# Nanobody design against a nuclear transport factor 2 family protein

The target was a nuclear transport factor 2 family protein from Actinomycetota, or possibly one domain of it.

Target sequence: MDASRQAAHTLDISESTTAGIVESERLARRYFELFAQHAFEKLREIVHPDVVLELQAVQPGHVVRGRDEFIRFVEQEFDRHLWEAVAHVFAPLDENRVIVEGRVRWFDDENVLRDDPRVWALEFSDGLLLLSVPAKNTIEAGSILSARHRAVP

Starting nanobody, numbered sequentially along the chain: QVQLQESGGGLVQPGGSLRLSCTASESIASLNIVGWYRQISGKERELVARIYIRLDSPDYSDSVKGRFTITRDNTKNTVYLQMNSLKRGDTAVYYCNAIRKTGRDYSNIWGQGTQVTVSS

Folding the sequences together gives this model.
Amino acid sequence: MDASRQAAHTLDISESTTAGIVESERLARRYFELFAQHAFEKLREIVHPDVVLELQAVQPGHVVRGRDEFIRFVEQEFDRHLWEAVAHVFAPLDENRVIVEGRVRWFDDENVLRDDPRVWALEFSDGLLLLSVPAKNTIEAGSILSARHRAVP
Amino acid sequence: QVQLQESGGGLVQPGGSLRLSCTASESIASLNIVGWYRQISGKERELVARIYIRLDSPDYSDSVKGRFTITRDNTKNTVYLQMNSLKRGDTAVYYCNAIRKTGRDYSNIWGQGTQVTVSS
Repeated sequence: MDASRQAAHTLDISESTTAGIVESERLARRYFELFAQHAFEKLREIVHPDVVLELQAVQPGHVVRGRDEFIRFVEQEFDRHLWEAVAHVFAPLDENRVIVEGRVRWFDDENVLRDDPRVWALEFSDGLLLLSVPAKNTIEAGSILSARHRAVP
Repeated sequence: QVQLQESGGGLVQPGGSLRLSCTASESIASLNIVGWYRQISGKERELVARIYIRLDSPDYSDSVKGRFTITRDNTKNTVYLQMNSLKRGDTAVYYCNAIRKTGRDYSNIWGQGTQVTVSS
């Protein structure tokens, strides 16, 4: 019987003993934890089949679409660059949307260690990562998430 | 190939402290990332703490922040994990890990592990 699992799931969502931790923040914290462990099989379990990862200015307009491609991409970035994401601050907007501030670290093509601040706009659906878009700052991240919430052109 | 040797594990009471050591067979200045992972019985290995050798900004898992501290001593080719306020849930085999990047390749190096048991 999954009553204990169902009850734990309900309590984790409720505002009882974990008041102050919005679901999007909890999901984002787990996402970054799995990323830090390079636990790509477990990471795959919390990524939506229709996930979209938008890339930064190096390739403007380039997107990674779909769970298989998302996992392949992040594995490749680790294998090639030892790419890491370190989250410091989680600013949830609601149960599904959260802005994360932190840093990224990687070794570039000349093997130089890079360590830059990063902001992520994250959206979850049904407990699975649906969108990840890097932003210059928290204002831009908020605009990205607000635009997607309102806009259906 | 660089080898890593852990030491300092053992039995400790809840609330106590231990310091783990990871000594490299070559200079740790030649490594890029050194860290500690642990495997709690019945679970997969998880990150505890790591440090980029060229940076002074270590990363910690949420479960150990504020209690554990990773440091290094280049003169002894050793990276330390100071573990304070230990809890029964910290019982695990602790592994040292190092990564050395050479061009587009890297070496992922693991120690043999050292047992930490938190029990009254």

All structures and effects on binding described here were computed predictions, not measurements.

## The CDR2 and CDR3 loops

The first mutant, L55V with Y106W, ranked far lower than the starting design. The nanobody's Leu55, in CDR2, had rested against target Arg105, Leu113 and Asp115, and its Tyr106, in CDR3, against target Asp79 and Leu82. The mutant could not be placed reliably on the target, and neither change could be singled out as the cause.

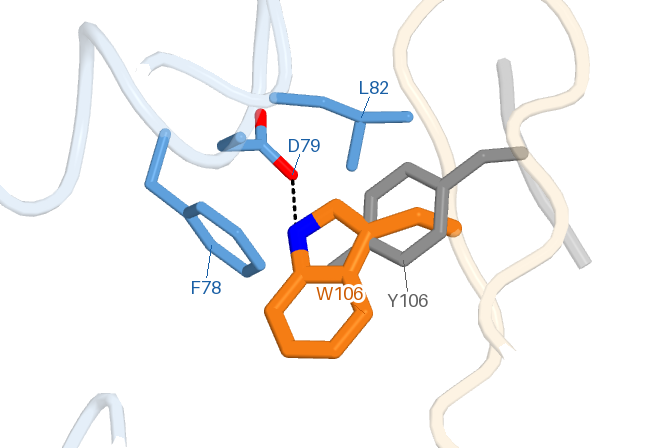
Y106W beside target Phe78, Asp79 and Leu82, with the old side chain gray, the new one orange and target residues blue. Only one of the repeated predictions is pictured each time, with dashes for its possible hydrogen bonds; only those that persist from model to model count as bonds in the text.

Combining L55W with K101R was predicted to be severely damaging. Lys101, in CDR3, had hydrogen-bonded to the backbone of target Arg80 and lain against target His81, Leu82, Phe107 and Asn111. Both replacements added bulk at existing contacts, but with no dependable model of the complex, crowding remained a conjecture.

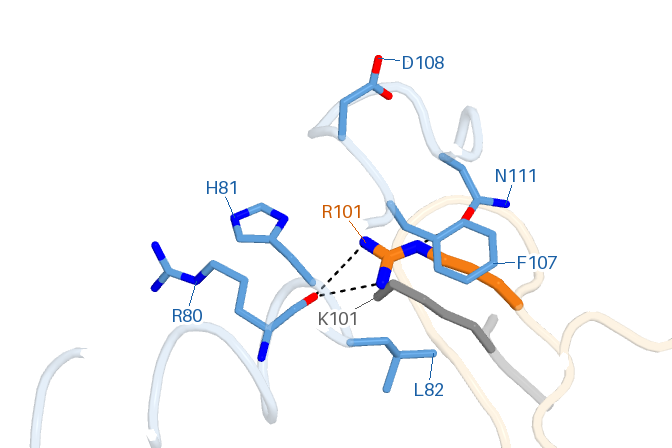
K101R with target Arg80, His81, Leu82, Phe107, Asp108 and Asn111.

With Y52W and G103R, the modelled interface deteriorated sharply. Tyr52, in CDR2, had nestled among target Arg105, Phe107 and Leu113, whereas Gly103, in CDR3, only grazed target Asn111. No credible binding arrangement emerged. A larger ring might not have fitted, or the loop might have needed glycine's flexibility.

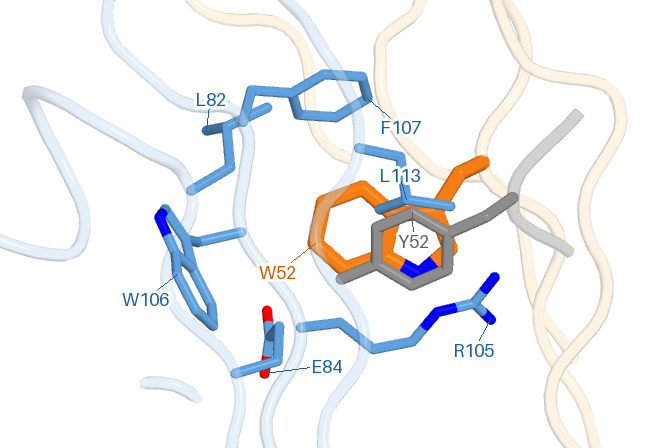
Y52W among target Leu82, Glu84, Arg105, Trp106, Phe107 and Leu113.

## Around target Glu84, Arg105 and Phe107

R50K, in CDR2, ranked higher and became the incumbent, the design against which the next mutants were judged. Lysine kept arginine's salt bridge to target Glu84 and added a hydrogen bond to the backbone of target Ala36. Framework Tyr37 and Leu47 now engaged target Gln37, and Asn32 of CDR1 reached target Leu82, although Leu55 lost touch with target Asp115 and Asp59 with target Val86. The smaller charged group probably let the nanobody settle more snugly.

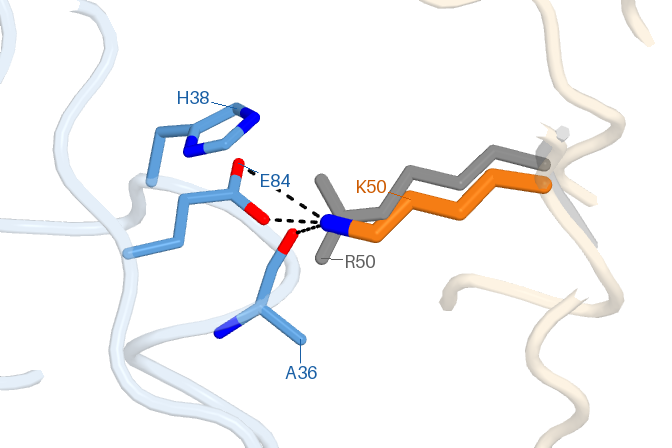
R50K with target Ala36, His38 and Glu84.

Y52F was predicted to be tolerated, with no appreciable gain, and was not kept. Removing the hydroxyl cost a hydrogen bond to target Glu84, but the ring lay against that residue and still met target Arg105, Phe107 and Leu113. The ring thus appeared to matter more than the hydroxyl.

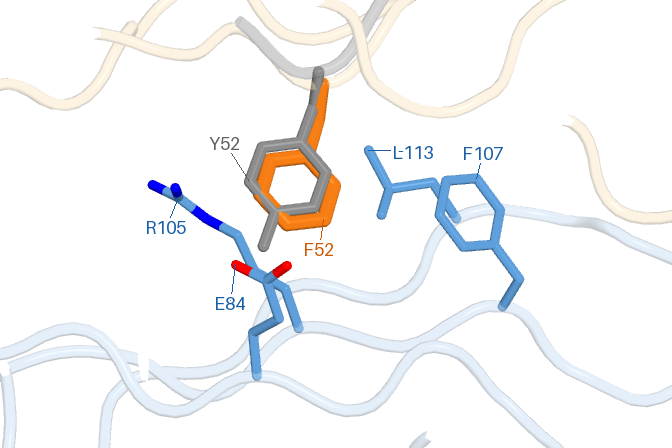
Y52F with target Glu84, Arg105, Phe107 and Leu113.

S57W was computed to be highly unfavorable. This CDR2 serine had only brushed target Arg105, whereas tryptophan reached target Leu113 and Asp115. Elsewhere, Leu47 lost its backbone hydrogen bond to target Gln37, and a potentially repulsive approach of framework Glu46 to target Glu33 also disappeared. The bulky ring may have gained its local contacts by nudging the framework out of position.

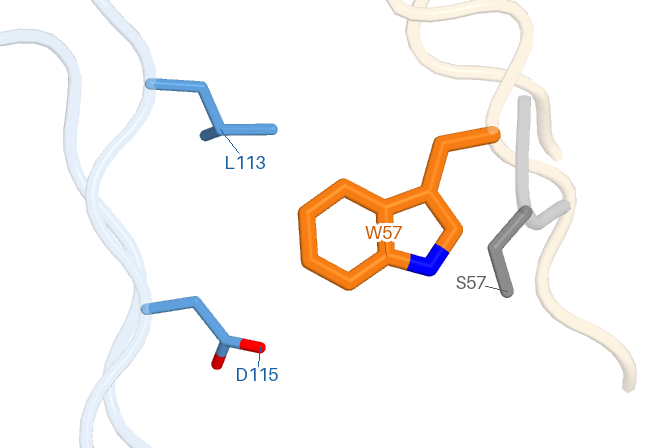
S57W near target Leu113 and Asp115, with the old binder superimposed on the new pose.

Y52D ranked far below the incumbent. Tyrosine's hydrogen bond and ring contacts gave way to a complex too uncertain to interpret. Aspartate was probably too short and polar to cover target Phe107 and Leu113, and it would have brought negative charge toward target Glu84.

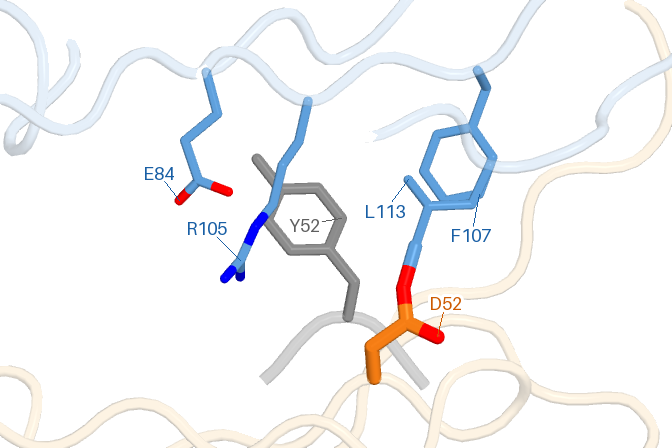
Y52D with target Glu84, Arg105, Phe107 and Leu113.

On its own, K101R left the ranking essentially unchanged and was not adopted. The incumbent's lysine leaned on target Phe107. Arginine kept that contact, reached target Leu82, and hydrogen-bonded to target Asn111 and the backbones of target Arg80 and Asp108. The contacts did not explain why this brought no gain. The result cast suspicion on L55W in the earlier pair, though that pair had been tested before R50K.

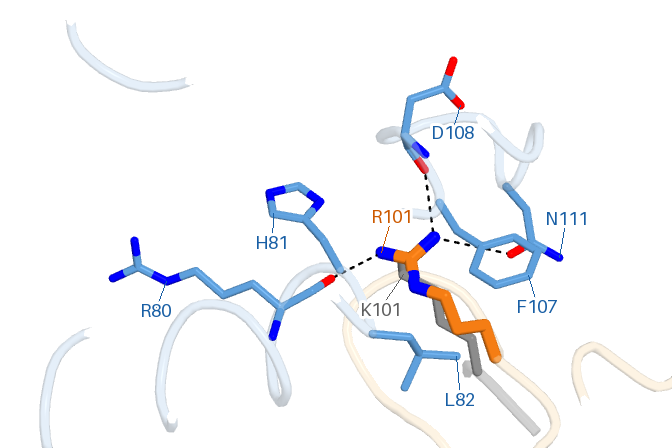
K101R beside target Arg80, His81, Leu82, Phe107, Asp108 and Asn111.

The modelled interface deteriorated with Y52H. Histidine preserved the hydrogen bond to target Glu84 and the contacts with target Phe107 and Leu113, but no longer lay against target Arg105. Tyr37 also parted from target Gln37, and Asp59 came close to the like-charged target Glu84. Evidently the hydrogen bond could not compensate for a smaller, more polar ring.

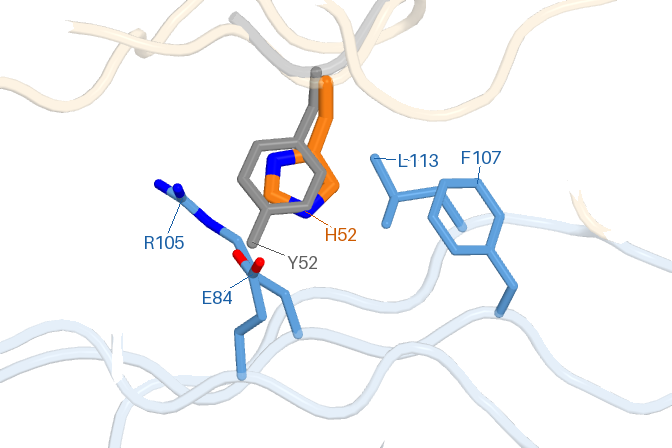
Y52H with target Glu84, Arg105, Phe107 and Leu113.

## The patch at target Phe78 and Leu82

The mutant carrying K50N and I99F ranked lower. In CDR3, isoleucine had touched target Leu82, and phenylalanine extended this to target His38 and Phe78. Asn50, however, made no lasting contact, giving up lysine's bonds to target Glu84 and Ala36. The hydrogen bonds from Leu47 and Tyr52 vanished too. Losing the lysine was a plausible cause, but the effect of Phe99 was not isolated.

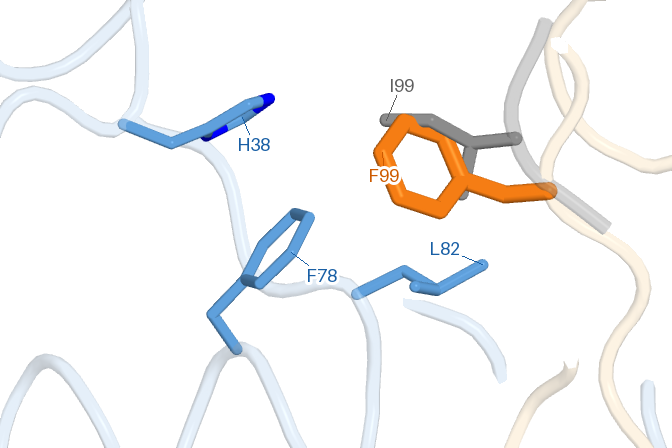
I99F with target His38, Phe78 and Leu82.

I99L was predicted to be advantageous, and this mutant became the incumbent. Leucine retained the contact with target Leu82 and added target Phe78. It has the same volume as isoleucine but branches farther from the backbone, a shape that apparently suited this hydrophobic patch better.

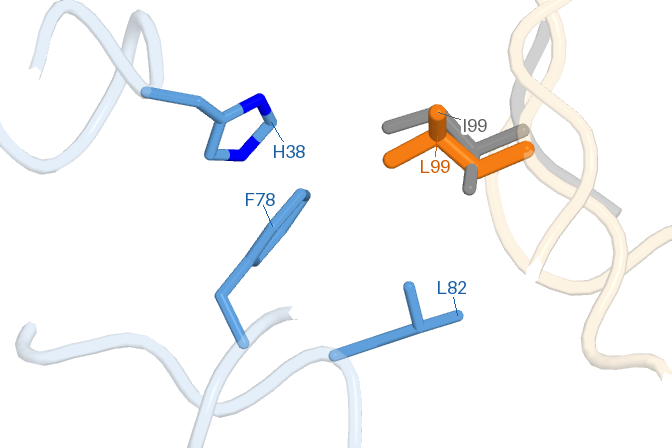
I99L with target His38, Phe78 and Leu82.

The reversion L99I together with K101V was computed to be strongly unfavorable. The nanobody adopted a different pose, in which Ile99 met target Leu82 and Phe107 but not Phe78. Val101 lay against target Phe78 and Leu82, abandoning lysine's contacts with target Phe107 and Asn111. The reversion undid a known gain, and shortening residue 101 may have further loosened the loop's placement.

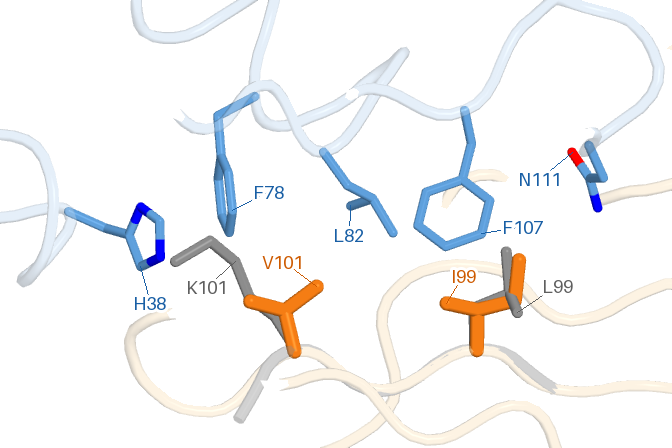
K101V and L99I with target His38, Phe78, Leu82, Phe107 and Asn111, the old binder superimposed on the new pose.

R54S with Y106I ranked about level with the incumbent, which was retained. In CDR2, Arg54 had hydrogen-bonded to the backbone of target Asn111, whereas serine only skimmed target Phe107 and Leu113. Ile106 kept tyrosine's contacts with target Asp79 and Leu82 but not Phe78, and Lys101 slipped away from target Asn111. The lost contacts seemed dispensable, unless the two changes offset each other.

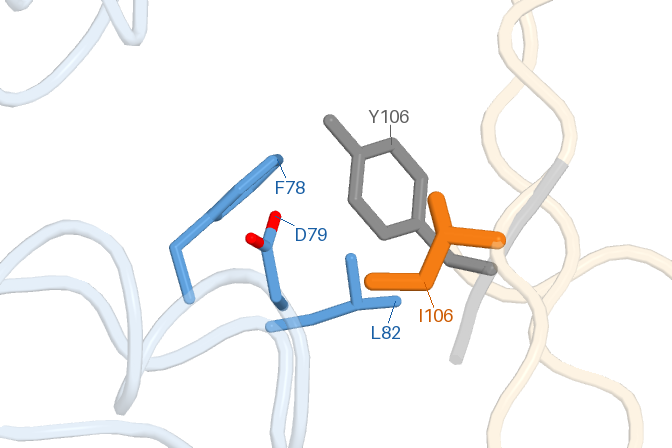
Y106I with target Phe78, Asp79 and Leu82.

## The loops facing target Phe107 and Asp79

Pairing N32T with Y52E was predicted to be very damaging. Asn32 had touched target Leu82 and Phe107 and hydrogen-bonded to target Asn111, while Tyr52 had bonded to target Glu84. The mutant found no convincing orientation. The result echoed Y52D, again suggesting that an acid could not replace the ring, although Thr32 may have contributed.

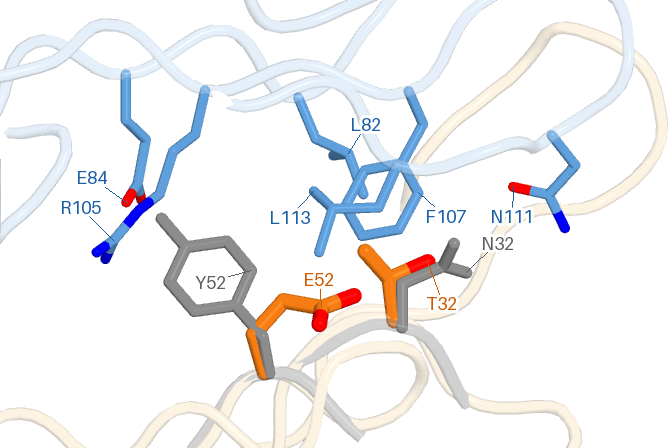
Y52E and N32T with target Leu82, Glu84, Arg105, Phe107, Asn111 and Leu113, the mutant superimposed on the earlier design's pose.

With Y52F and D105K, the modelled interface improved, and both changes entered the incumbent. Phe52 again traded the hydrogen bond for ring contact with target Glu84, which Ile33 of CDR1 now also touched. The nanobody's residue 105, in CDR3, had only fleeting contact with target Asp79 before and after. Reversing its charge near that acid could have helped without a steady salt bridge. Y52F alone had been neutral, but that was before I99L, so the credit could not be firmly assigned.

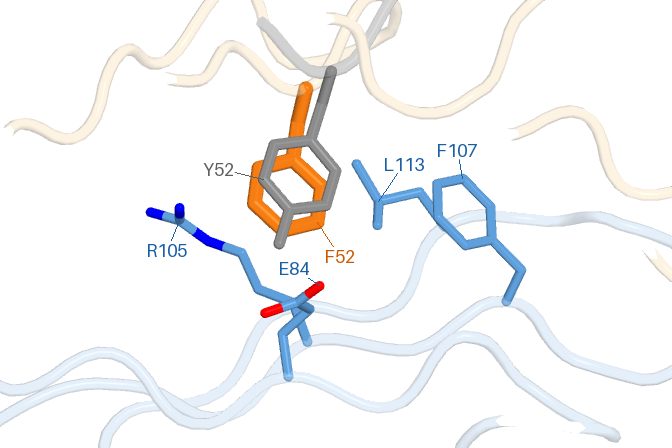
Y52F among target Glu84, Arg105, Phe107 and Leu113.

Y106R ranked lower and was discarded. Arginine kept tyrosine's contacts with target Phe78, Asp79 and Leu82 and even formed a salt bridge to Asp79, while the nanobody's Arg104 ceased to lean on target Arg80. The new bridge perhaps failed to repay the cost of holding a charge against a partly hydrophobic surface.

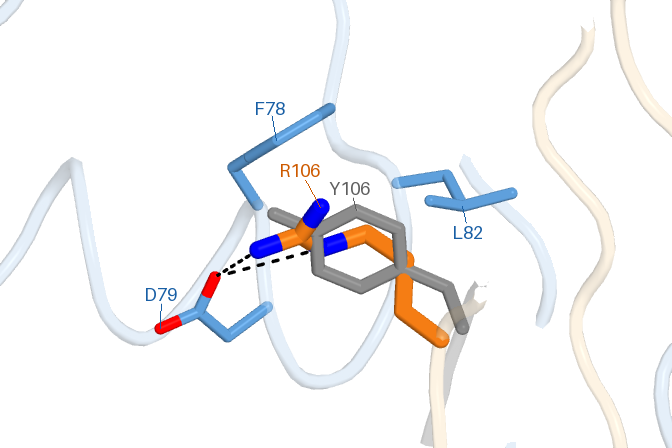
Y106R with target Phe78, Asp79 and Leu82.

## What the target wants from a binder

The best design carried R50K, Y52F, I99L and D105K. It ranked far higher than the starting nanobody, and its interface was predicted with confidence.

Best sequence: QVQLQESGGGLVQPGGSLRLSCTASESIASLNIVGWYRQISGKERELVAKIFIRLDSPDYSDSVKGRFTITRDNTKNTVYLQMNSLKRGDTAVYYCNALRKTGRKYSNIWGQGTQVTVSS

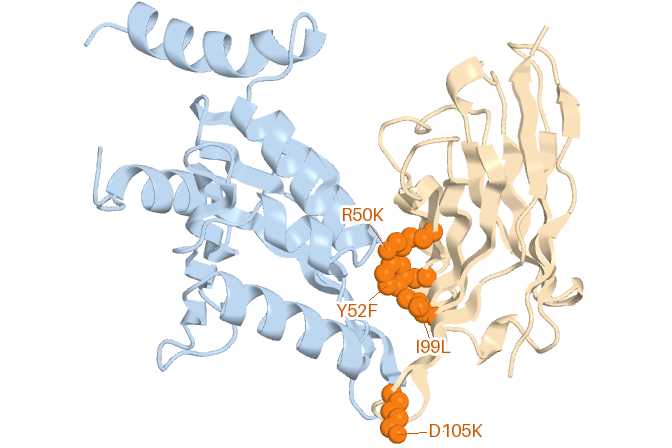
The whole final complex, with the target pale blue, the binder pale orange and the side chains that differ from the start as orange spheres.

The predictions favored lysine at nanobody position 50, linking target Glu84 and the Ala36 backbone, and phenylalanine or tyrosine at 52, covering target Arg105, Phe107 and Leu113. Leucine was preferred at 99, against target Phe78 and Leu82. Position 101 accepted either lysine or arginine beside target Phe107 and Asn111. Position 106 appeared to suit tyrosine or isoleucine, and lysine at 105 was favorable in combination with Phe52. Asn32, Leu55 and the framework contacts with target Gln37 also supported the modelled interface, though none was tested alone.

The predictions argued against aspartate or histidine at 52, tryptophan at 57 and arginine at 106. Evidence against glutamate or tryptophan at 52, asparagine at 50, valine at 101 and replacing Leu55 came only from paired changes. Overall, they favored modest adjustments of shape that preserved the pose, since extra contacts alone did not ensure a higher rank.